The target was pyridoxine/pyridoxamine 5'-phosphate oxidase from Rhodopseudomonas palustris: MSDPTIRPQSELTPGDFTAAENPFALFAEWLAEANKSEPNDPNAMALATVDPDGLPDVRMVLMKGYDEHGFVFYSHIASQKGRELAANPKAALLFHWKSLRRQIRIRGTVTPVTDTEADAYFATRPKQAQIGAWASKQSQPLESRFAFEQAIAKVTARHLIGDVPRPPGWSGWRITPSRIEFWHDRPFRLHDRIEFRRDTPDHPWTKTRLYP

The starting nanobody, numbered sequentially along its chain, was: QVQLQESGGGLVQPGGSLRLSCAASGFEFRYYFFSWVRQAPGEGREWVSYISPFGRVTYYADSVKGRFTIARDNVKNTLYLLMDSLKSDDTAVYYCARNYMFFVGDEFRLAVGVWGQGTQVTVSS

Co-folded model of the target and the binder:
Amino acid sequence: MSDPTIRPQSELTPGDFTAAENPFALFAEWLAEANKSEPNDPNAMALATVDPDGLPDVRMVLMKGYDEHGFVFYSHIASQKGRELAANPKAALLFHWKSLRRQIRIRGTVTPVTDTEADAYFATRPKQAQIGAWASKQSQPLESRFAFEQAIAKVTARHLIGDVPRPPGWSGWRITPSRIEFWHDRPFRLHDRIEFRRDTPDHPWTKTRLYP
Amino acid sequence: QVQLQESGGGLVQPGGSLRLSCAASGFEFRYYFFSWVRQAPGEGREWVSYISPFGRVTYYADSVKGRFTIARDNVKNTLYLLMDSLKSDDTAVYYCARNYMFFVGDEFRLAVGVWGQGTQVTVSS
């Protein structure tokens, strides 16, 4: 089949992820593995926020992208989670990949993405989803499903020709991590945990192996 | 200055083999996904293969499965594409690309952040 010297080399074995030196590279590797093994939604993550009274709040969102500057999801900014993040820009994220017996915990600060970033991501969405983002600006109870379909028809008619622009109230949030923990459980042995920490985004990561 | 430079293209007979290389500089090579993308004359770009930062996950287009192998050397900061059993349909400009993952809904996608200059592969008798 091929020259052995050209074959892909894994820098880690499954139980050897603790040797990783960069959390974003390790995250990318684990996400790519999750994309193959999870039955759906490998990018699903729990998003924890805090309301004005200090009460924790949590829900599932879909991560839409990430890089060394943080992890991004999109939503309407007037949603409950959007209002909570605007008031208290700190969050935690949790990925749980059951098929791999893995978790990733991310904690950090939150900023809005730029308009340029939000426009670029919005443009990647199928036209039907773009139109739905305009229509869903109106809060609707369940018995108003017909009204929602009429709103979609109106938006569709306006954009039959050409590109659909991003609604101003549809945008994204970036969680810039100061802590990232990787956890892997195995049958018949203690699980492995490593945590990466940094004080600010321009500081190097420090890594700590954690006991269960 | 971020750069990707392909090499190893050329003219080859059907059934032959080539090895493409992509030398990377100006960034931390080991942090990124990389892919090979090709463009045949008059056609759009086609994803050929991609590889995760540690090499544990690879993907191949159906048209090249079993014939092409993607590999990376994180010490030398070099991406490879080993092409065996070449066919005339493989004739294209081959680009190295630095990628990151993103999702549309729940569908995995790769975004290209940086393109190489391309190297020509021509398969003809």

All structures and binding outcomes here were predicted by computer, not measured in the lab.

Round 1 tried E28T, Y31D and R56K in the nanobody. In CDR1, E28 had no lasting contact and Y31 rested on target N22. In CDR2, R56 contacted target E29 and formed a salt bridge with E33. In simulations of the complex, the variant was predicted to bind about as favorably as the running best, the starting design. D31 hydrogen-bonded to target N22, but K56 touched target E33 without the salt bridge, so gains and losses may have cancelled.

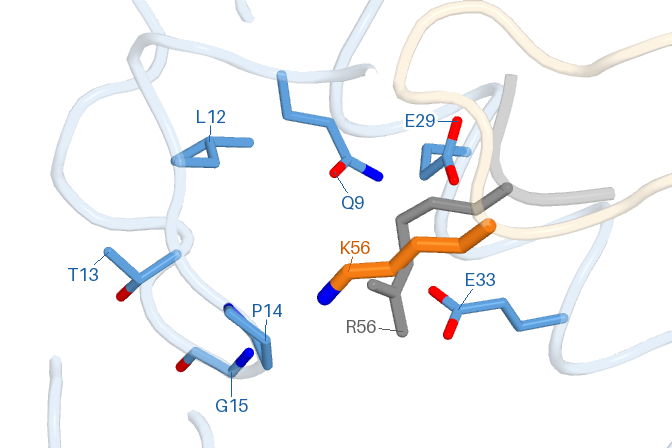
R56K beside target E29 and E33, with the old side chain gray, the new one orange and target residues blue. Here and below, any dashes link polar atoms that lie close in one sampled model; the text follows the consensus of the predictions, so the two can differ.

Round 2 combined Y32K, R56N and F102G. Y32 grazed target E68, R56 paired with target E33, and F102 in CDR3 lay against target Y121 and T124. For predicted binding, this was neither a gain nor a loss. N56 hydrogen-bonded to target E29, while K32 and G102 had no steady partners, suggesting that the ring at 102 was dispensable.

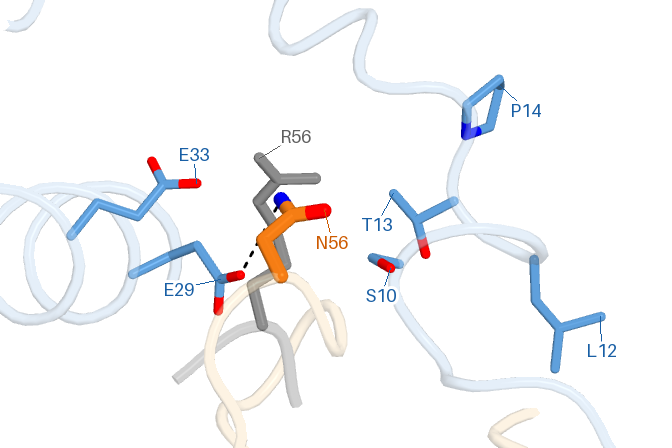
R56N near target S10, E29 and E33.

Round 3 tested only Y31D and R56K, at the positions facing target N22 and target E29 and E33. The modelled complex appeared as stable as the running best, so the starting design stayed. The new side chains behaved much as in round 1, implying that E28T had mattered little.

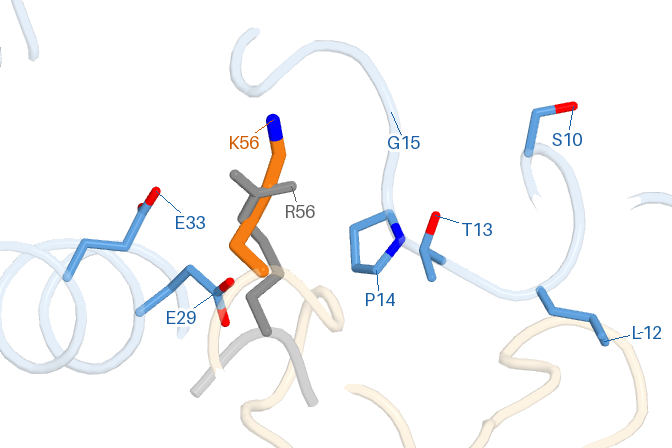
R56K near target P14, E29 and E33.

Round 4 made F54T and R56Q in CDR2. F54 sat against target A20, A25, L26 and E29, with R56 further along the same helix. The variant was predicted to bind far less favorably than the running best, and no reliable pose emerged. Other replacements at 56 had been tolerated, so losing the large hydrophobic ring was the likelier cause, though it was not isolated.

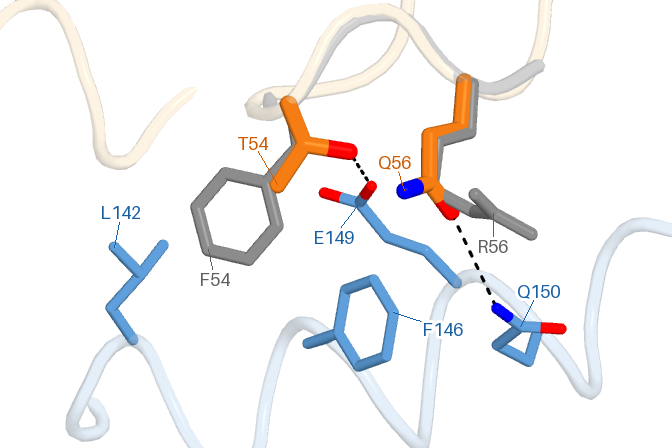
F54T and R56Q, with the old binder overlaid on the new pose, near target L142, F146, E149 and Q150.

Round 5 changed CDR3 with M101Q, F102I and G105N. M101 touched target L31 and Y66, F102 touched target Y121 and T124, and the G105 backbone hydrogen-bonded to target N43 and K64. For predicted binding this was an improvement, and it became the running best. Q101 still touched target L31 while hydrogen-bonding to Y66 and the A28 backbone. I102 only brushed target K64, and N105 met target P126. Nearby, binder D106 left the like-charged target D41 for a salt bridge with K64. Better polar pairing plausibly helped, but the three substitutions could not be separated here.

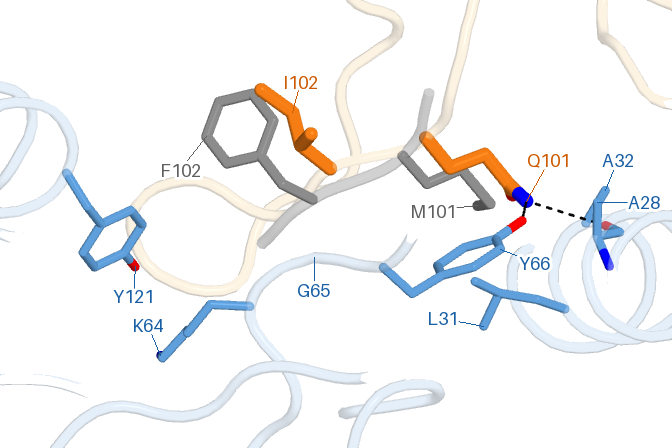
M101Q and F102I among target A28, L31, K64, Y66 and Y121.

Round 6 tried R56K and Q101M. R56 lay on target E29 and E33, and Q101 held its hydrogen bonds to target A28 and Y66. The modelled complex appeared less stable than the running best. M101 touched target L31 and Y66 without those bonds, and K56 left target E33 and approached the positively charged R7. Either change could have contributed.

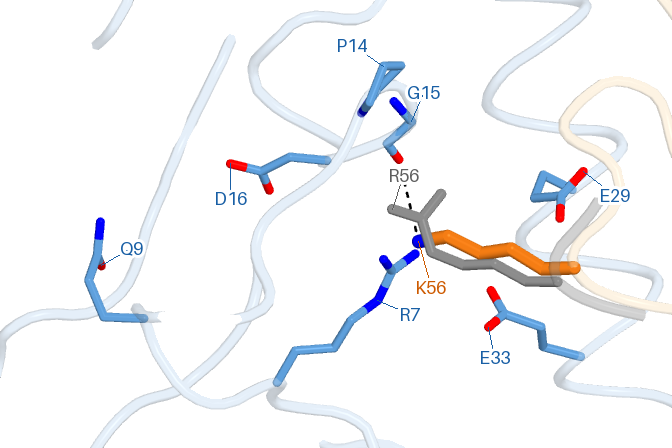
R56K near target R7, G15, E29 and E33.

Round 7 applied Q101M and N105G, replacing the glutamine bonded to target A28 and Y66 and the asparagine on target P126. From the simulations, the variant was expected to bind as favorably as the running best, which was retained. M101 rested on target L31 and A32, and the G105 backbone bonded to target K64. This variant was simply the starting design plus F102I, so that substitution probably supplied much of round 5's gain, although its sparse contacts did not explain why.

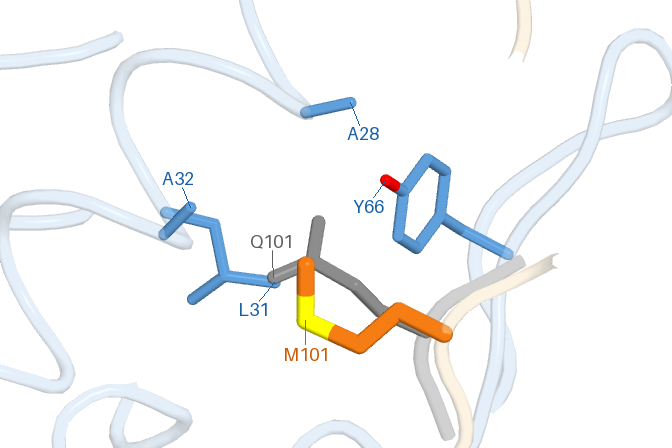
Q101M among target A28, L31, A32 and Y66.

Round 8 introduced F54Y, F103W and V104K. F54 occupied its patch around target A25, F103 contacted target L31, P42, N43, M63 and the K64 backbone, and V104 skimmed target Y121 and T124. Predicted binding neither gained nor lost. Y54 covered much the same patch, W103 lay against target P42, N43 and K64, and K104 reached target T124. Both aromatic sites apparently had room for a larger side chain.

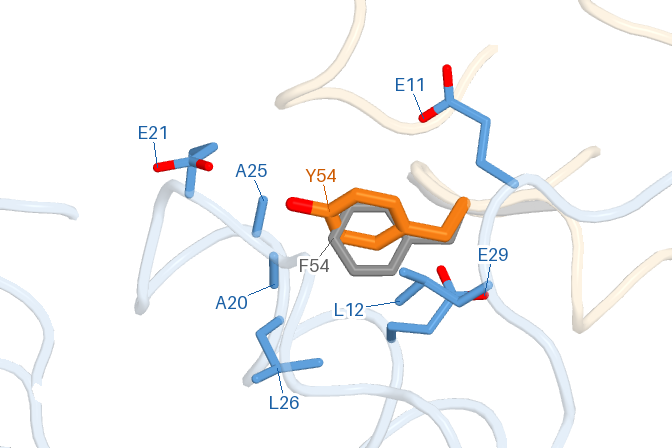
F54Y among target L12, A20, A25 and E29.

Round 9 tested F33V, F103L and V104L. F33 in CDR1 covered target A28 and A32, F103 sat by target N43 and M63, and V104 hardly reached the target. The modelled complex appeared far less stable than the running best. V33 and L103 made only glancing contacts, L104 met target N35, and binder F54 lost target A20 and A25 as the pose moved. Shrinking two aromatic residues together may have removed too much packing.

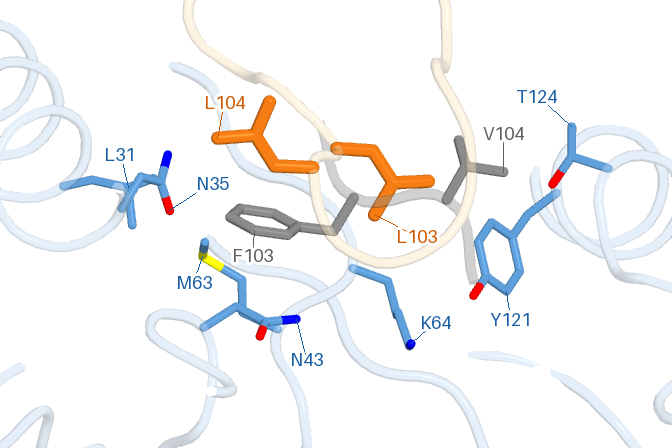
F103L and V104L near target N35, K64 and Y121.

Round 10 put Y31D and R56K onto the round 5 design, where Y31 touched target N22 and A25, and R56 touched target E29 and E33. This variant was predicted to bind more favorably, and it became the running best. D31 added a hydrogen bond to target N22, K56 added contact with target P14, and a shifted pose brought binder F108 onto target L31 and N43. The same pair had been neutral in round 3, so its benefit seemed to depend on the altered CDR3.

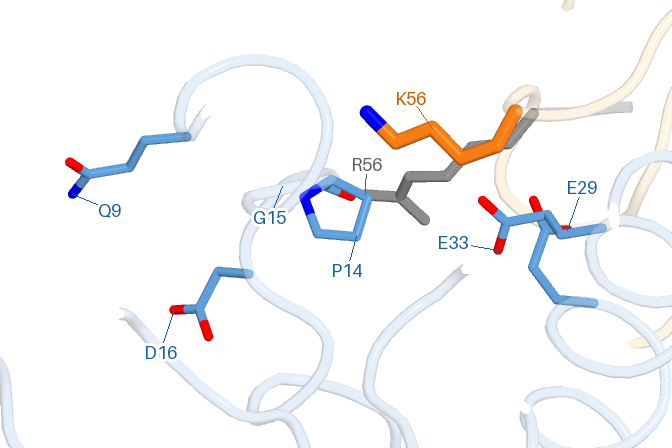
R56K alongside target P14, E29 and E33.

Round 11 made T58D and Q101V. The backbone of T58 in CDR2 hydrogen-bonded to target K36, and Q101 bonded to target Y66. For predicted binding, this was a large step backward. D58 formed a salt bridge with target K36, but V101 merely touched target Y66, and binder D31, F33 and F54 all lost some packing. Since methionine had been acceptable at 101, valine's short, branched shape was a likelier problem than the missing hydrogen bond, though D58 might also have displaced the binder.

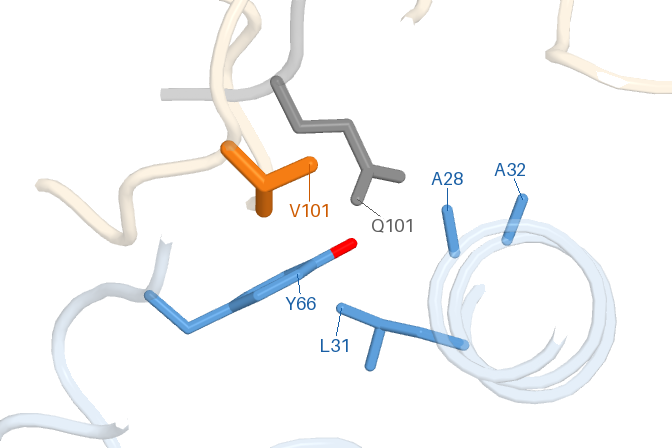
Q101V near target A28, L31 and Y66.

Round 12 paired S52Y with F54Y. S52 hydrogen-bonded to target E29, beside the patch covered by binder F54. The modelled complex appeared far less stable than the running best, with no dependable pose. Y54 had been tolerated in round 8, so the likely trouble was a bulky tyrosine where a small serine had fitted.

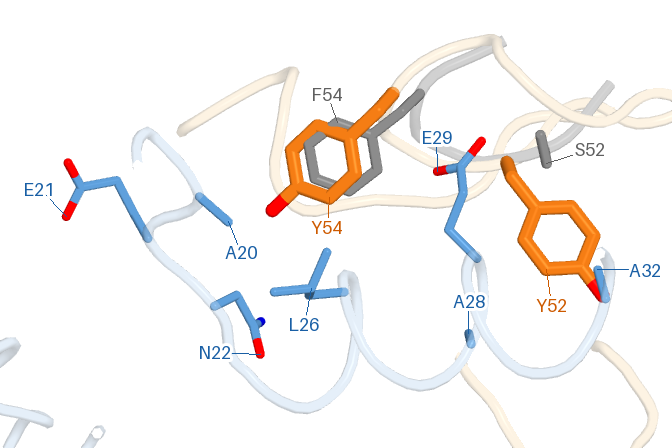
F54Y and S52Y near target A20, L26, A28 and E29.

Round 13 tried F103L and F108V in CDR3. By then F103 rested only on target K64, while F108 touched target L31, N43 and M63. In simulations, the variant was predicted to bind more favorably, and it became the running best. L103 contacted target N43, M63 and K64, V108 settled on target L31 and N35, and binder Q101 regained a bond to the target A28 backbone that it had lost in round 10. Two smaller side chains may have shared this surface better than two rings. Unlike in round 9, binder F33 was intact.

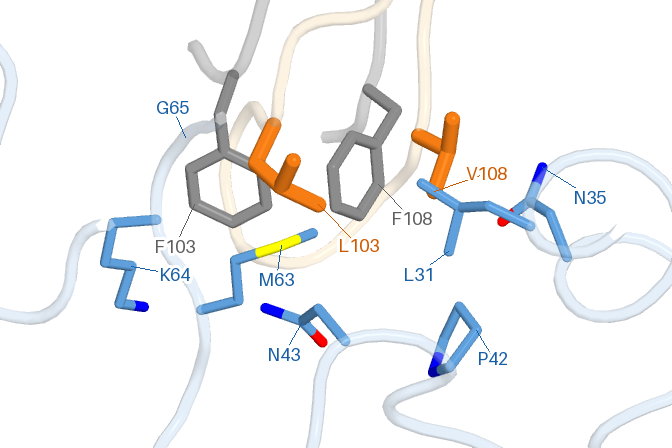
F108V and F103L among target L31, N35, N43, M63 and K64.

Round 14 combined S52T, L103F and V104E. S52 bonded to target E29, L103 touched target N43, M63 and K64, and V104 had no steady partner. Predicted binding took a large step backward. T52 kept the hydrogen bond, F103 added target L31 and G65, and E104 made no lasting contact, so the new contacts did not explain the drop. An extra methyl at 52 or a new negative charge in CDR3 could have been responsible.

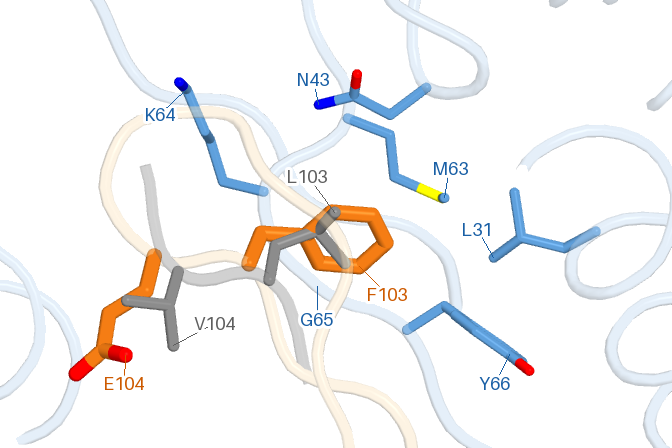
L103F and V104E near target L31, N43, M63, K64 and G65.

Round 15 tested Y100T and L103F. Y100 had no consistent contact, and L103 lay on target N43, M63 and K64. The modelled complex appeared as stable as the running best, which was kept. T100 stayed clear of the target, and F103 covered leucine's site plus target G65. This suggested that F108V mattered more in round 13, and that L103F alone had not caused round 14's loss.

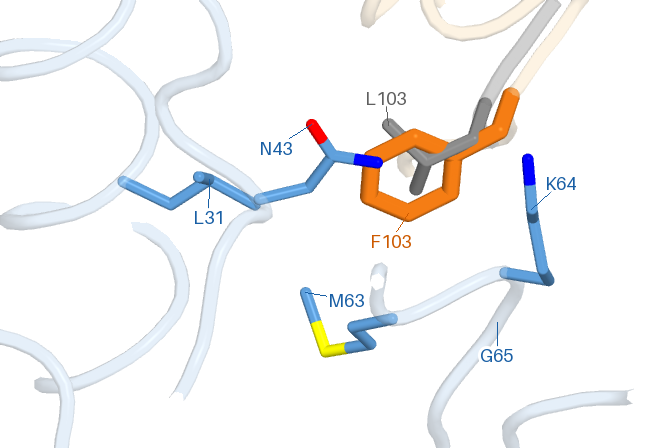
L103F beside target N43, M63, K64 and G65.

Round 16 made F33L and D106G. F33 covered target A28 and A32, while D106 hydrogen-bonded to target N43 and paired with K64. The variant was computed to bind slightly less favorably than the running best. Both new residues only grazed the target, so the small cost could have come from lost packing, lost polar bonds or both.

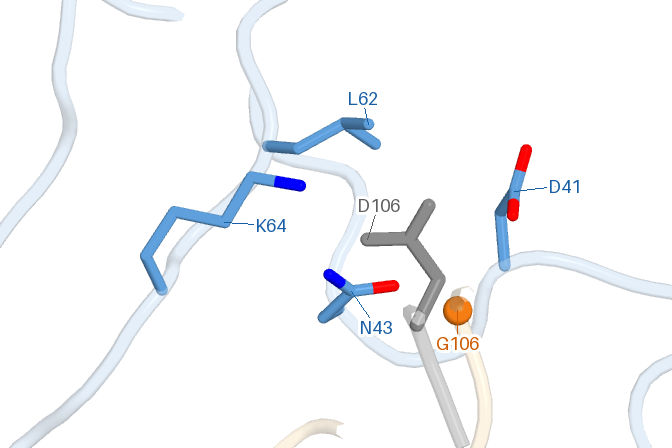
D106G near target D41, N43 and K64.

Round 17 introduced G55D and D106Q. G55 in CDR2 hardly touched target E29, and D106 engaged target N43 and K64. For predicted binding this was neither a gain nor a loss, and the running best stood. D55 remained peripheral, while Q106 hydrogen-bonded to both target residues, suggesting that a neutral polar side chain could stand in for the salt bridge.

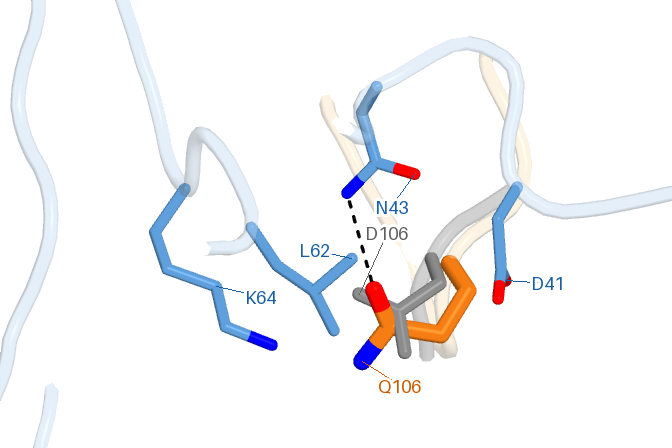
D106Q near target D41, N43 and K64.

The overall best was the round 13 design, predicted to bind far better than the start. It carried Y31D, R56K, M101Q, F102I, F103L, G105N and F108V: QVQLQESGGGLVQPGGSLRLSCAASGFEFRDYFFSWVRQAPGEGREWVSYISPFGKVTYYADSVKGRFTIARDNVKNTLYLLMDSLKSDDTAVYYCARNYQILVNDEVRLAVGVWGQGTQVTVSS

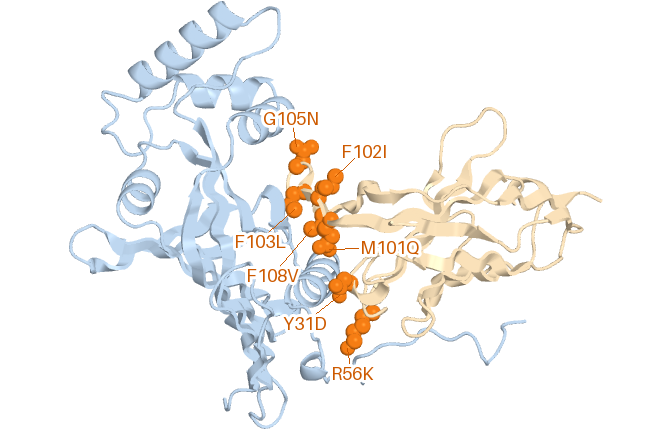
The whole final complex, with the target pale blue, the binder pale orange and side chains that differ from the start as orange spheres.

The predictions favored a binder that covered the target helix from A25 to K36 with CDR1 and CDR2. On the binder, that meant phenylalanine at 33 over the helix's small alanines, an aromatic ring at 54, a small serine at 52 bonding to target E29, and valine at 57 against target A32, E33 and K36. Aspartate at 31 and lysine at 56 helped as a pair, but only after CDR3 had changed.

In CDR3, the predictions favored a long, unbranched glutamine or methionine at 101 near target L31 and Y66, and isoleucine over phenylalanine at 102. Leucine or phenylalanine at 103 worked beside a compact valine at 108, with aspartate or glutamine at 106 reaching target N43 and K64.

The changes to avoid, all inferred from combined substitutions, were shrinking 33 or 54, enlarging 52, placing valine at 101 alongside aspartate at 58, and possibly adding an acid at 104 or removing the side chain at 106.